# Designing a minibinder against LptA

The binder covers a surface of Persephonella LptA, a periplasmic lipopolysaccharide transport protein, that is built mostly from β-strands. These present aliphatic and aromatic side chains, bordered by charged residues and loops. The binder has 67 residues, arranged as two helices joined by a loop.

Target sequence: MVRLILIFFMLFSFAYPQEEKKEEPILIEADELVYNKNENTAVYKGNVTVKKGNLTINAEKMIIYLSEEGDISRIYAEGDVRFKKGNRSGSSKKAEYIKDKDIIVLIDKAKLIQEKNIIEGDEIIYHLDTEVAEVKGKDNKVRTVIFPDKIKEKEK

Starting binder: SEEIQRRIARVAALGALIFALAMEAPMFAGDNPEEAREAREELREALKEFRKEFRKLKKLIEEEENQ

Nothing here is measured: the structures are computed, and every binding outcome is inferred from them. All mutations are in the binder. Each mutant is made from and compared with the template, the best design so far, which changes only when a mutant improves on it.

## The strand surface and its borders

What does changing phenylalanine 19 to isoleucine do?

Prediction: Predicted binding is much weaker, and Phe19 stays. From helix 1, its ring lies against the target's Ile57, Met62, Ile75, Ala77, Ala95, Tyr97 and Ile104. The mutant cannot be placed reliably on the target, so its contacts are unknown. A smaller, branched side chain probably cannot fill this hydrophobic pocket.

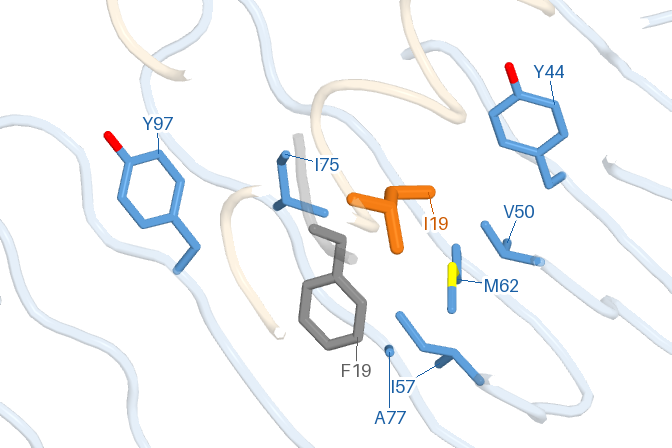
Phenylalanine 19 (gray) to isoleucine (orange), with target residues in blue, including Ile57, Met62, Ile75 and Tyr97. Dashes in these pictures mark polar contacts in a single prediction; the text follows the consensus of the predictions, so the two can differ.

How does the binder respond to changing phenylalanine 54 to tyrosine?

Prediction: Predicted affinity is higher, and Tyr54 enters the template. This helix 2 ring keeps its contacts with the target's Leu66, Gly70 and Asp71, while adding hydrogen bonds to target Asn40 and the backbone of Ser67. The hydroxyl seems to find polar partners at no cost to packing.

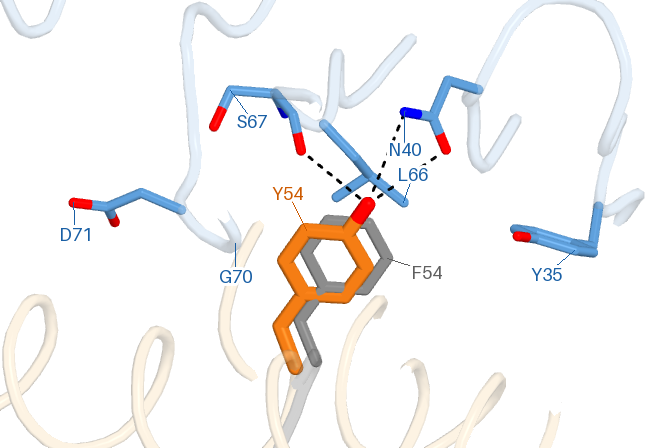
Phenylalanine 54 to tyrosine, with target Asn40, Leu66, Ser67, Gly70 and Asp71.

What follows from mutating alanine 22 to tyrosine?

Prediction: The mutation is predicted to be damaging and is dropped. Ala22, in helix 1, touches target Tyr97. Tyrosine hydrogen-bonds to that residue and also reaches target Ile104 and Leu128. Despite some gains elsewhere, binder Ile18 loses target Ile75 and Tyr97, and binder Phe19 loses target Ile104. The added bulk may unseat these neighbours.

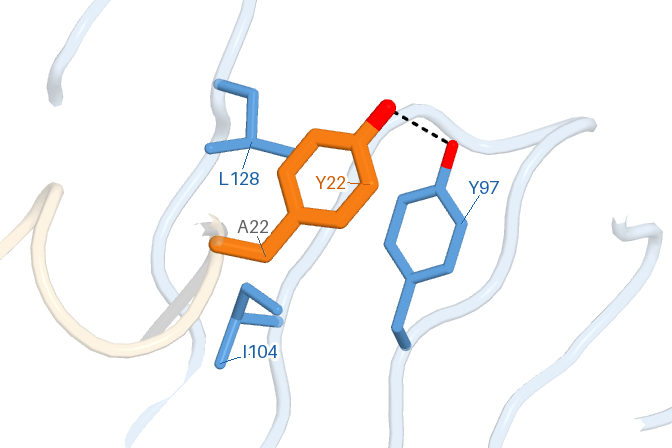
Alanine 22 to tyrosine, beside target Tyr97, Ile104 and Leu128.

What is the effect of changing glutamate 65 to aspartate?

Prediction: The change is predicted to be neutral, so Glu65 remains. Near the end of helix 2, either acid forms a salt bridge with target Lys37, whose flexibility probably accommodates the shorter side chain.

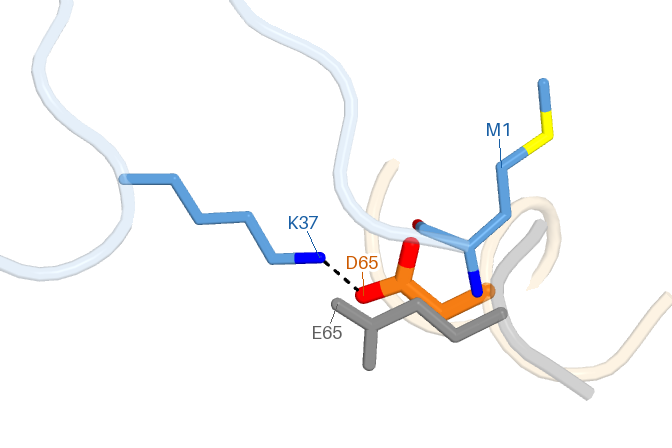
Glutamate 65 to aspartate, with target Met1 and Lys37.

What happens when leucine 47 to aspartate is paired with lysine 58 to arginine?

Prediction: Predicted binding is weaker, and neither helix 2 mutation is kept. Position 47 trades packing against target Lys99 for a salt bridge, while Arg58 preserves the hydrogen bond to the backbone of target Glu68. Binder Phe50, Tyr54 and Arg55 lose contact with target Ile64, Asp71 and Glu69, respectively. Aspartate is a poor helix former and may disturb this stretch, but the two effects cannot be separated.

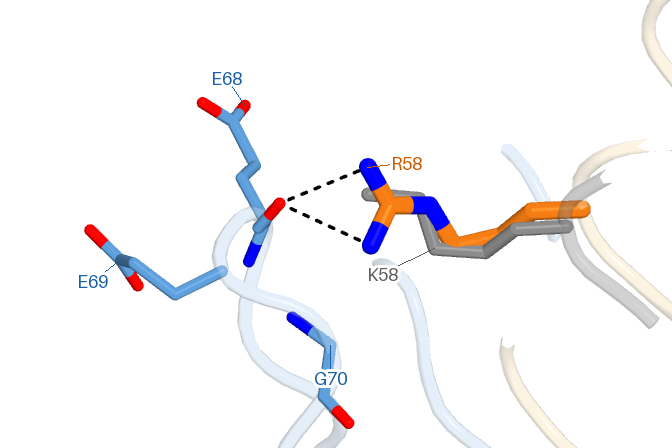
Lysine 58 to arginine, with target Glu68, Glu69 and Gly70.

How does methionine 23 to isoleucine fare together with phenylalanine 50 to leucine?

Prediction: The pair is predicted to be advantageous, and both join the template. In helix 1, Ile23 retains target Ile57 and Phe83 but gives up Ala95, Ile104 and Leu106. In helix 2, Leu50 retains target Ile72 but gives up Ile64, Leu66 and Asp71. Binder Val11 now meets target Leu66. Smaller side chains might let the helices settle better, though the contacts alone do not explain the gain, and neither mutation can take sole credit.

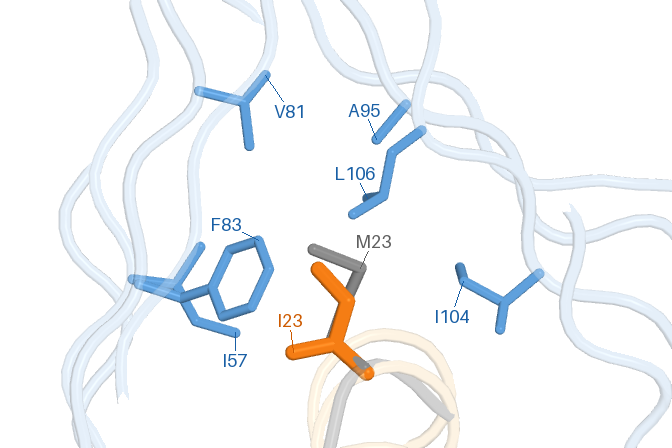
Methionine 23 to isoleucine, among target Ile57, Phe83, Ala95, Ile104 and Leu106.

## In and around the binder's loop

What comes of changing glutamate 45 to lysine?

Prediction: Predicted affinity is about the same, and the template stands. Neither residue makes a lasting target contact from this helix 2 position, which probably explains why reversing the charge matters so little.

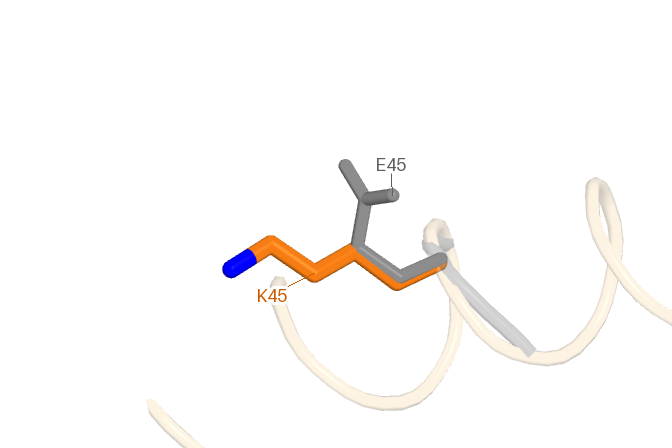
Glutamate 45 to lysine, with no target residue near enough to be drawn.

What does mutating proline 26 to tyrosine do?

Prediction: The mutation is predicted to be tolerated, without a gain, and is not adopted. Late in helix 1, Pro26 touches target Ile104 and Tyr126. Tyrosine spreads across target Phe83, Leu106, Leu112, Ile124 and Tyr126, while binder Ala22 loses target Tyr97. Covering more surface does not necessarily improve a design.

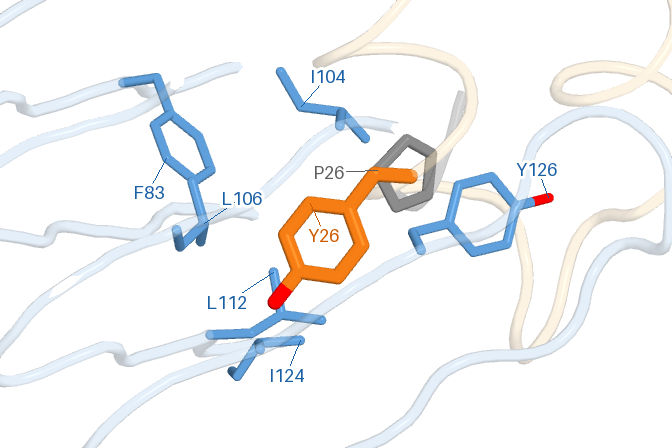
Proline 26 to tyrosine, with target Phe83, Leu106, Leu112, Ile124 and Tyr126.

What results from combining aspartate 31 to serine with leucine 43 to lysine?

Prediction: Predicted binding hardly changes, and both are left behind. In the loop, the salt bridge from Asp31 to target Arg88 becomes a hydrogen bond. In helix 2, Leu43 only grazes target Tyr97 and Leu128, whereas lysine forms a salt bridge with target Asp102. The changes could offset each other, or each could matter little.

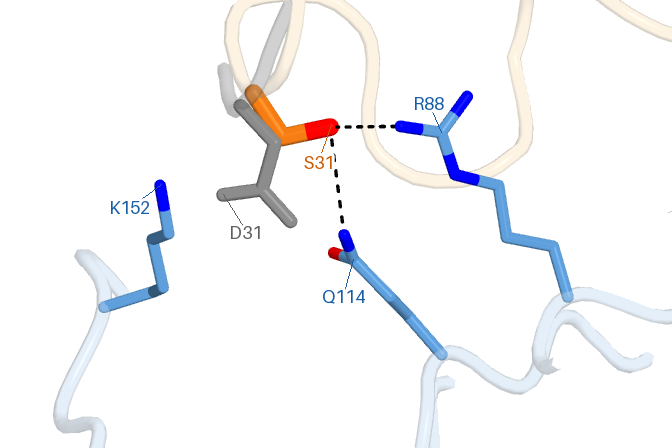
Aspartate 31 to serine, with target Arg88, Gln114 and Lys152.

How does changing asparagine 32 to glutamate affect the design?

Prediction: It is predicted to be neutral, leaving Asn32 in place. This loop residue goes from brushing target Arg88 to forming a salt bridge with it, while binder Ala29 loses target Tyr126. Charge pairs at an interface edge often yield little because water competes for them, which may apply here.

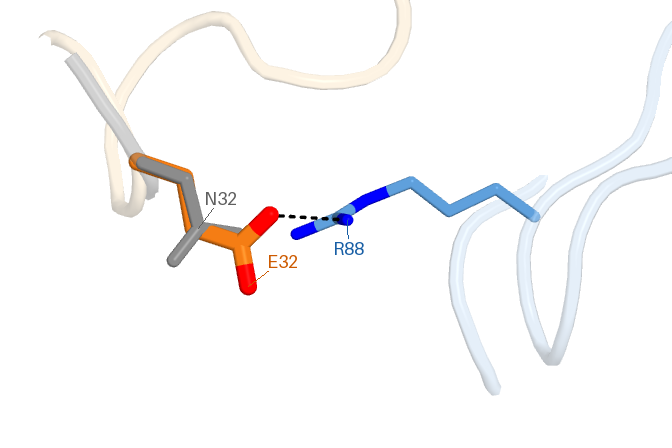
Asparagine 32 to glutamate, next to target Arg88.

## The target-facing sides of the helices

What happens on changing isoleucine 18 to tyrosine?

Prediction: Predicted affinity is far lower, so Ile18 is retained. This helix 1 residue rests on target Ile75 and Tyr97. Tyrosine hydrogen-bonds to target Tyr97 and reaches Ile72, but leaves Ile75. Its binder neighbour Phe19 gains target Tyr97 while losing Ala95 and Ile104, suggesting that the larger ring shifts how the helix sits in the pocket.

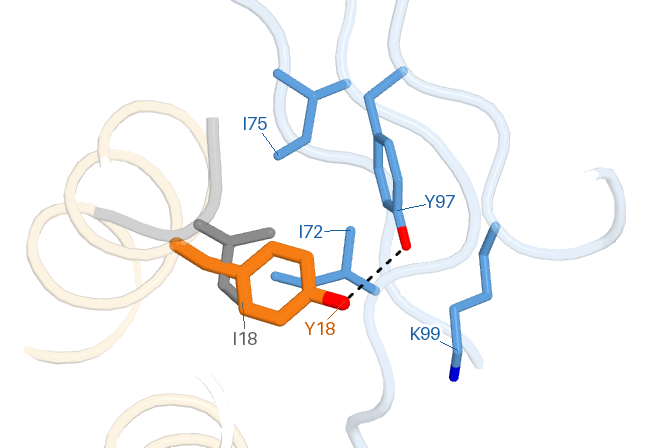
Isoleucine 18 to tyrosine, with target Ile72, Ile75, Tyr97 and Lys99.

What is the effect of mutating arginine 40 to phenylalanine?

Prediction: Predicted binding is about as strong as before, and Arg40 stays. A salt bridge from helix 2 to target Glu131 gives way to packing against target Leu128 and Glu131. The two kinds of contact appear to be of similar value here.

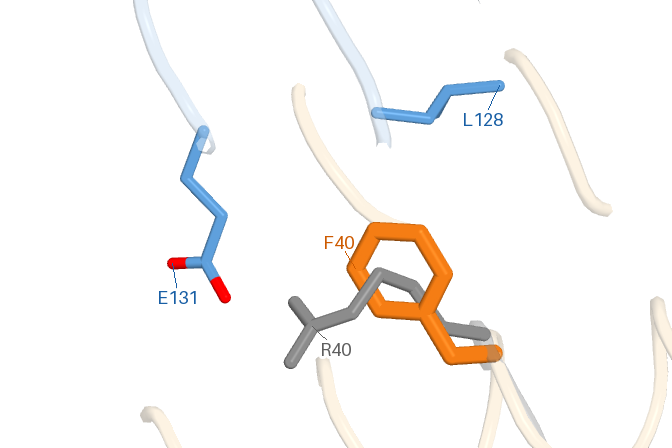
Arginine 40 to phenylalanine, beside target Leu128 and Glu131.

How does phenylalanine 19 to isoleucine fare in the present template?

Prediction: It is predicted to be severely deleterious and is discarded. Phe19 here contacts target Ile57, Met62, Ile75, Ala77, Ala95 and Ile104, and with isoleucine there is again no trustworthy model of the complex. The mutations adopted in between do not seem to relieve the dependence on this ring.

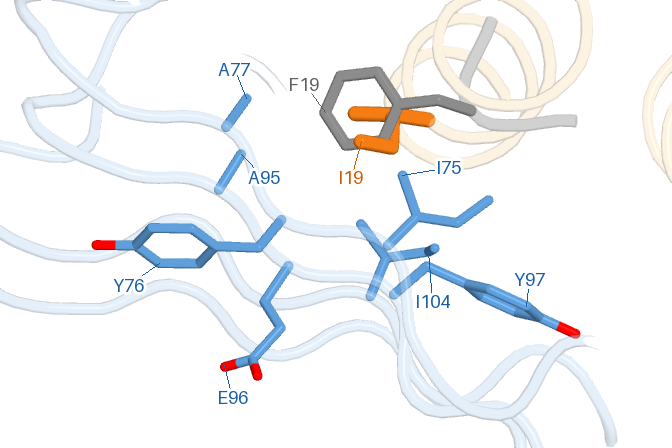
Phenylalanine 19 to isoleucine, with target Ile75, Ala77, Ala95, Tyr97 and Ile104.

What follows from changing alanine 22 to phenylalanine?

Prediction: Predicted binding is much weaker, and the template keeps Ala22. Alanine touches target Tyr97 and Ile104, and the ring adds Leu128. As with tyrosine at this position, binder Ile18 loses target Ile75 and Tyr97. Both mutants suggest that an aromatic ring fits here only by displacing the packing nearby.

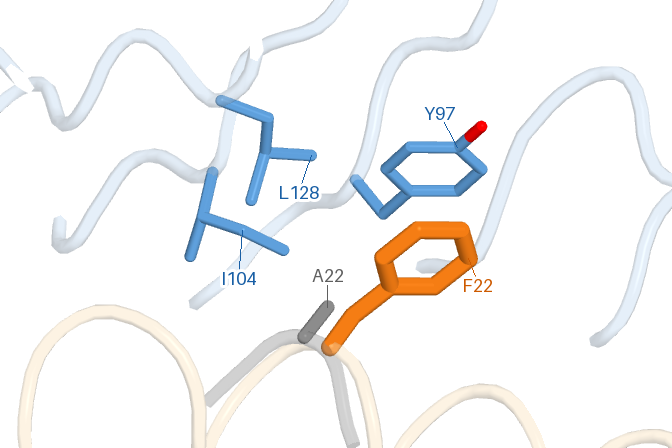
Alanine 22 to phenylalanine, with target Tyr97, Ile104 and Leu128.

## Toward the ends of the interface

What does changing lysine 58 to glutamine do?

Prediction: The mutation is predicted to be neutral and is not carried forward. Glutamine makes the same hydrogen bond from helix 2 to the backbone of target Glu68, so the positive charge appears dispensable.

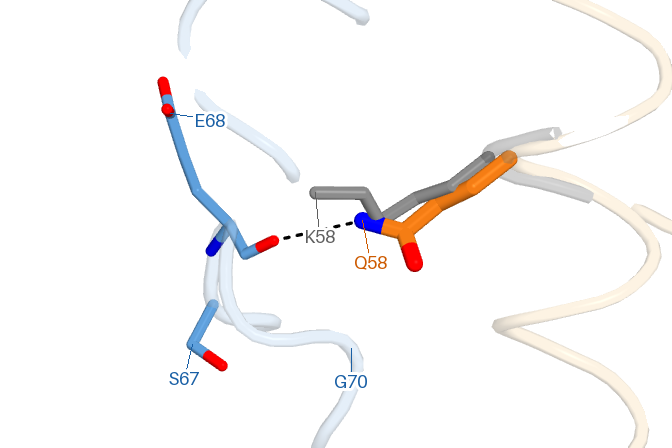
Lysine 58 to glutamine, with target Ser67, Glu68 and Gly70.

How does the binder respond to mutating asparagine 32 to tyrosine?

Prediction: Predicted affinity is essentially unchanged, and so is the template. The ring lies against target Arg88, which asparagine scarcely reaches. With glutamate also making no difference, this loop position seems to contribute little.

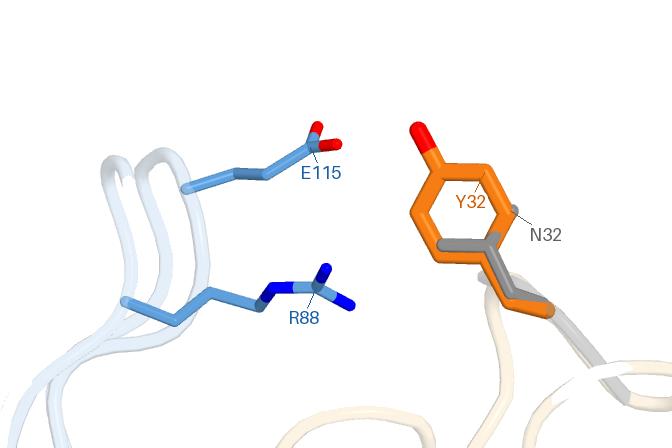
Asparagine 32 to tyrosine, near target Arg88 and Glu115.

What comes of changing proline 26 to leucine?

Prediction: The mutation is predicted to be beneficial, and Leu26 joins the template. It keeps target Tyr126 and exchanges Ile104 for Leu106 and Leu112. Binder Phe28 gains target Arg88, and binder Leu43 replaces Ala22 against target Tyr97. Tyrosine at position 26 also removes proline and reaches both target leucines without benefit, so the advantage may lie in how a medium-sized aliphatic side chain fits this patch.

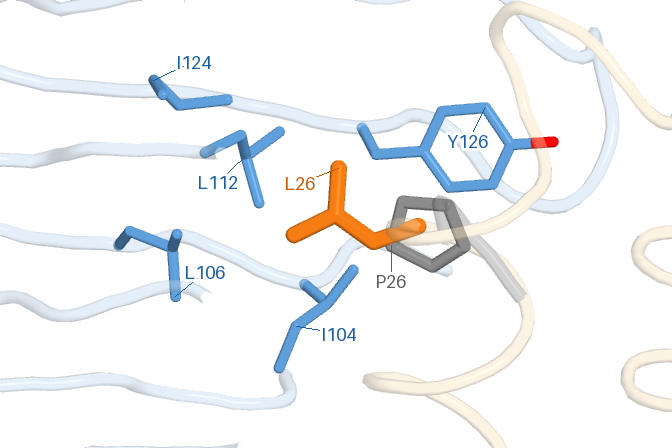
Proline 26 to leucine, among target Ile104, Leu106, Leu112 and Tyr126.

What happens on mutating alanine 9 to isoleucine?

Prediction: Predicted binding stays about level, and Ala9 remains. Early in helix 1, either residue only skims target Leu33 and Tyr44, so the extra hydrophobic bulk apparently finds nothing to fill.

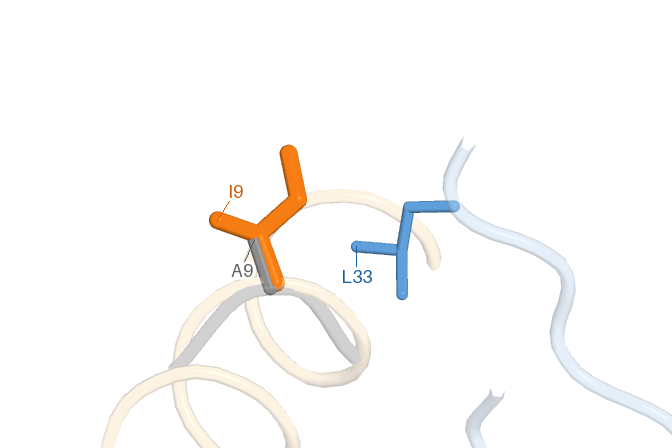
Alanine 9 to isoleucine, with target Leu33.

What is the effect of changing methionine 27 to isoleucine?

Prediction: The change is predicted to be tolerated but no improvement, so Met27 stays. Near the end of helix 1, both residues touch target Phe83 and Arg88 and make a backbone hydrogen bond to the latter. Isoleucine loses target Lys85 and adds a backbone hydrogen bond to target Gln114, while binder Asp31 approaches the like-charged target Glu115. Gains and losses may balance.

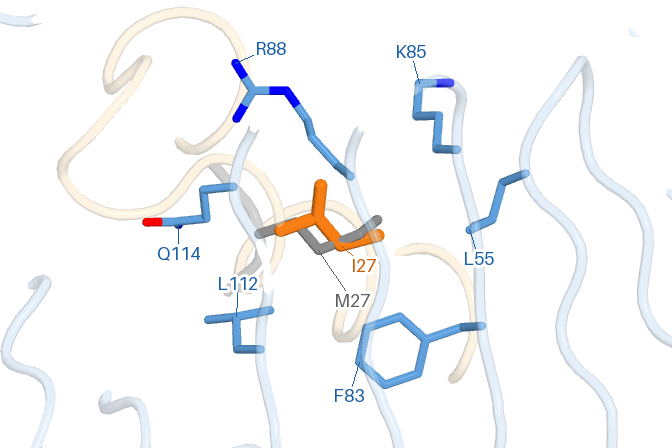
Methionine 27 to isoleucine, with target Phe83, Lys85, Arg88 and Gln114.

## The whole interface

The best design carries methionine 23 to isoleucine, proline 26 to leucine, phenylalanine 50 to leucine and phenylalanine 54 to tyrosine. Its predicted binding is much stronger than that of the starting binder, and its interface is modelled with confidence.

Final binder: SEEIQRRIARVAALGALIFALAIEALMFAGDNPEEAREAREELREALKELRKEYRKLKKLIEEEENQ

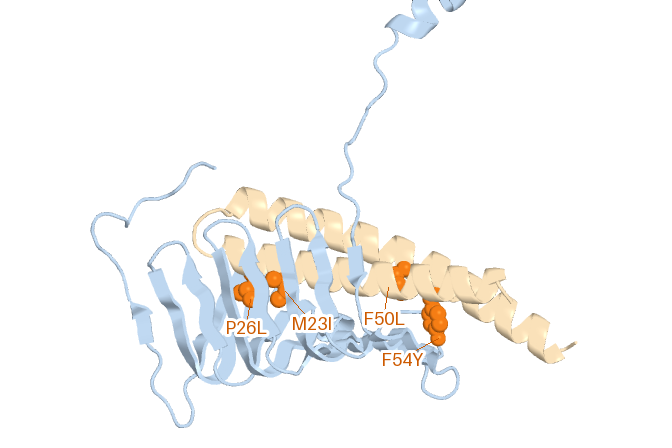
The final complex, with the target pale blue, the binder pale orange and the side chains that differ from the start as orange spheres.

The predictions favor a binder whose first helix fits closely against LptA's hydrophobic strands. Its core is Phe19 in the pocket around target Met62, Ile75 and Ala77, supported by aliphatic Ile18 and small Ala22. Leucine is favored at binder position 26, against target Leu106, Leu112 and Tyr126, and Ile23 and Leu50 are favored as a pair. On helix 2, position 54 does better with tyrosine, which offers both packing and hydrogen bonds.

The changes to avoid are isoleucine at binder position 19, tyrosine at 18, aromatic rings at 22, and Asp47 combined with Arg58. Binder positions 9, 27, 31, 32, 40, 43, 45 and 65 accept the substitutions tried, and 58 accepts glutamine, all without predicted gain. Overall, the predictions favor side chains sized to the hydrophobic surface over added bulk or new salt bridges at its edges.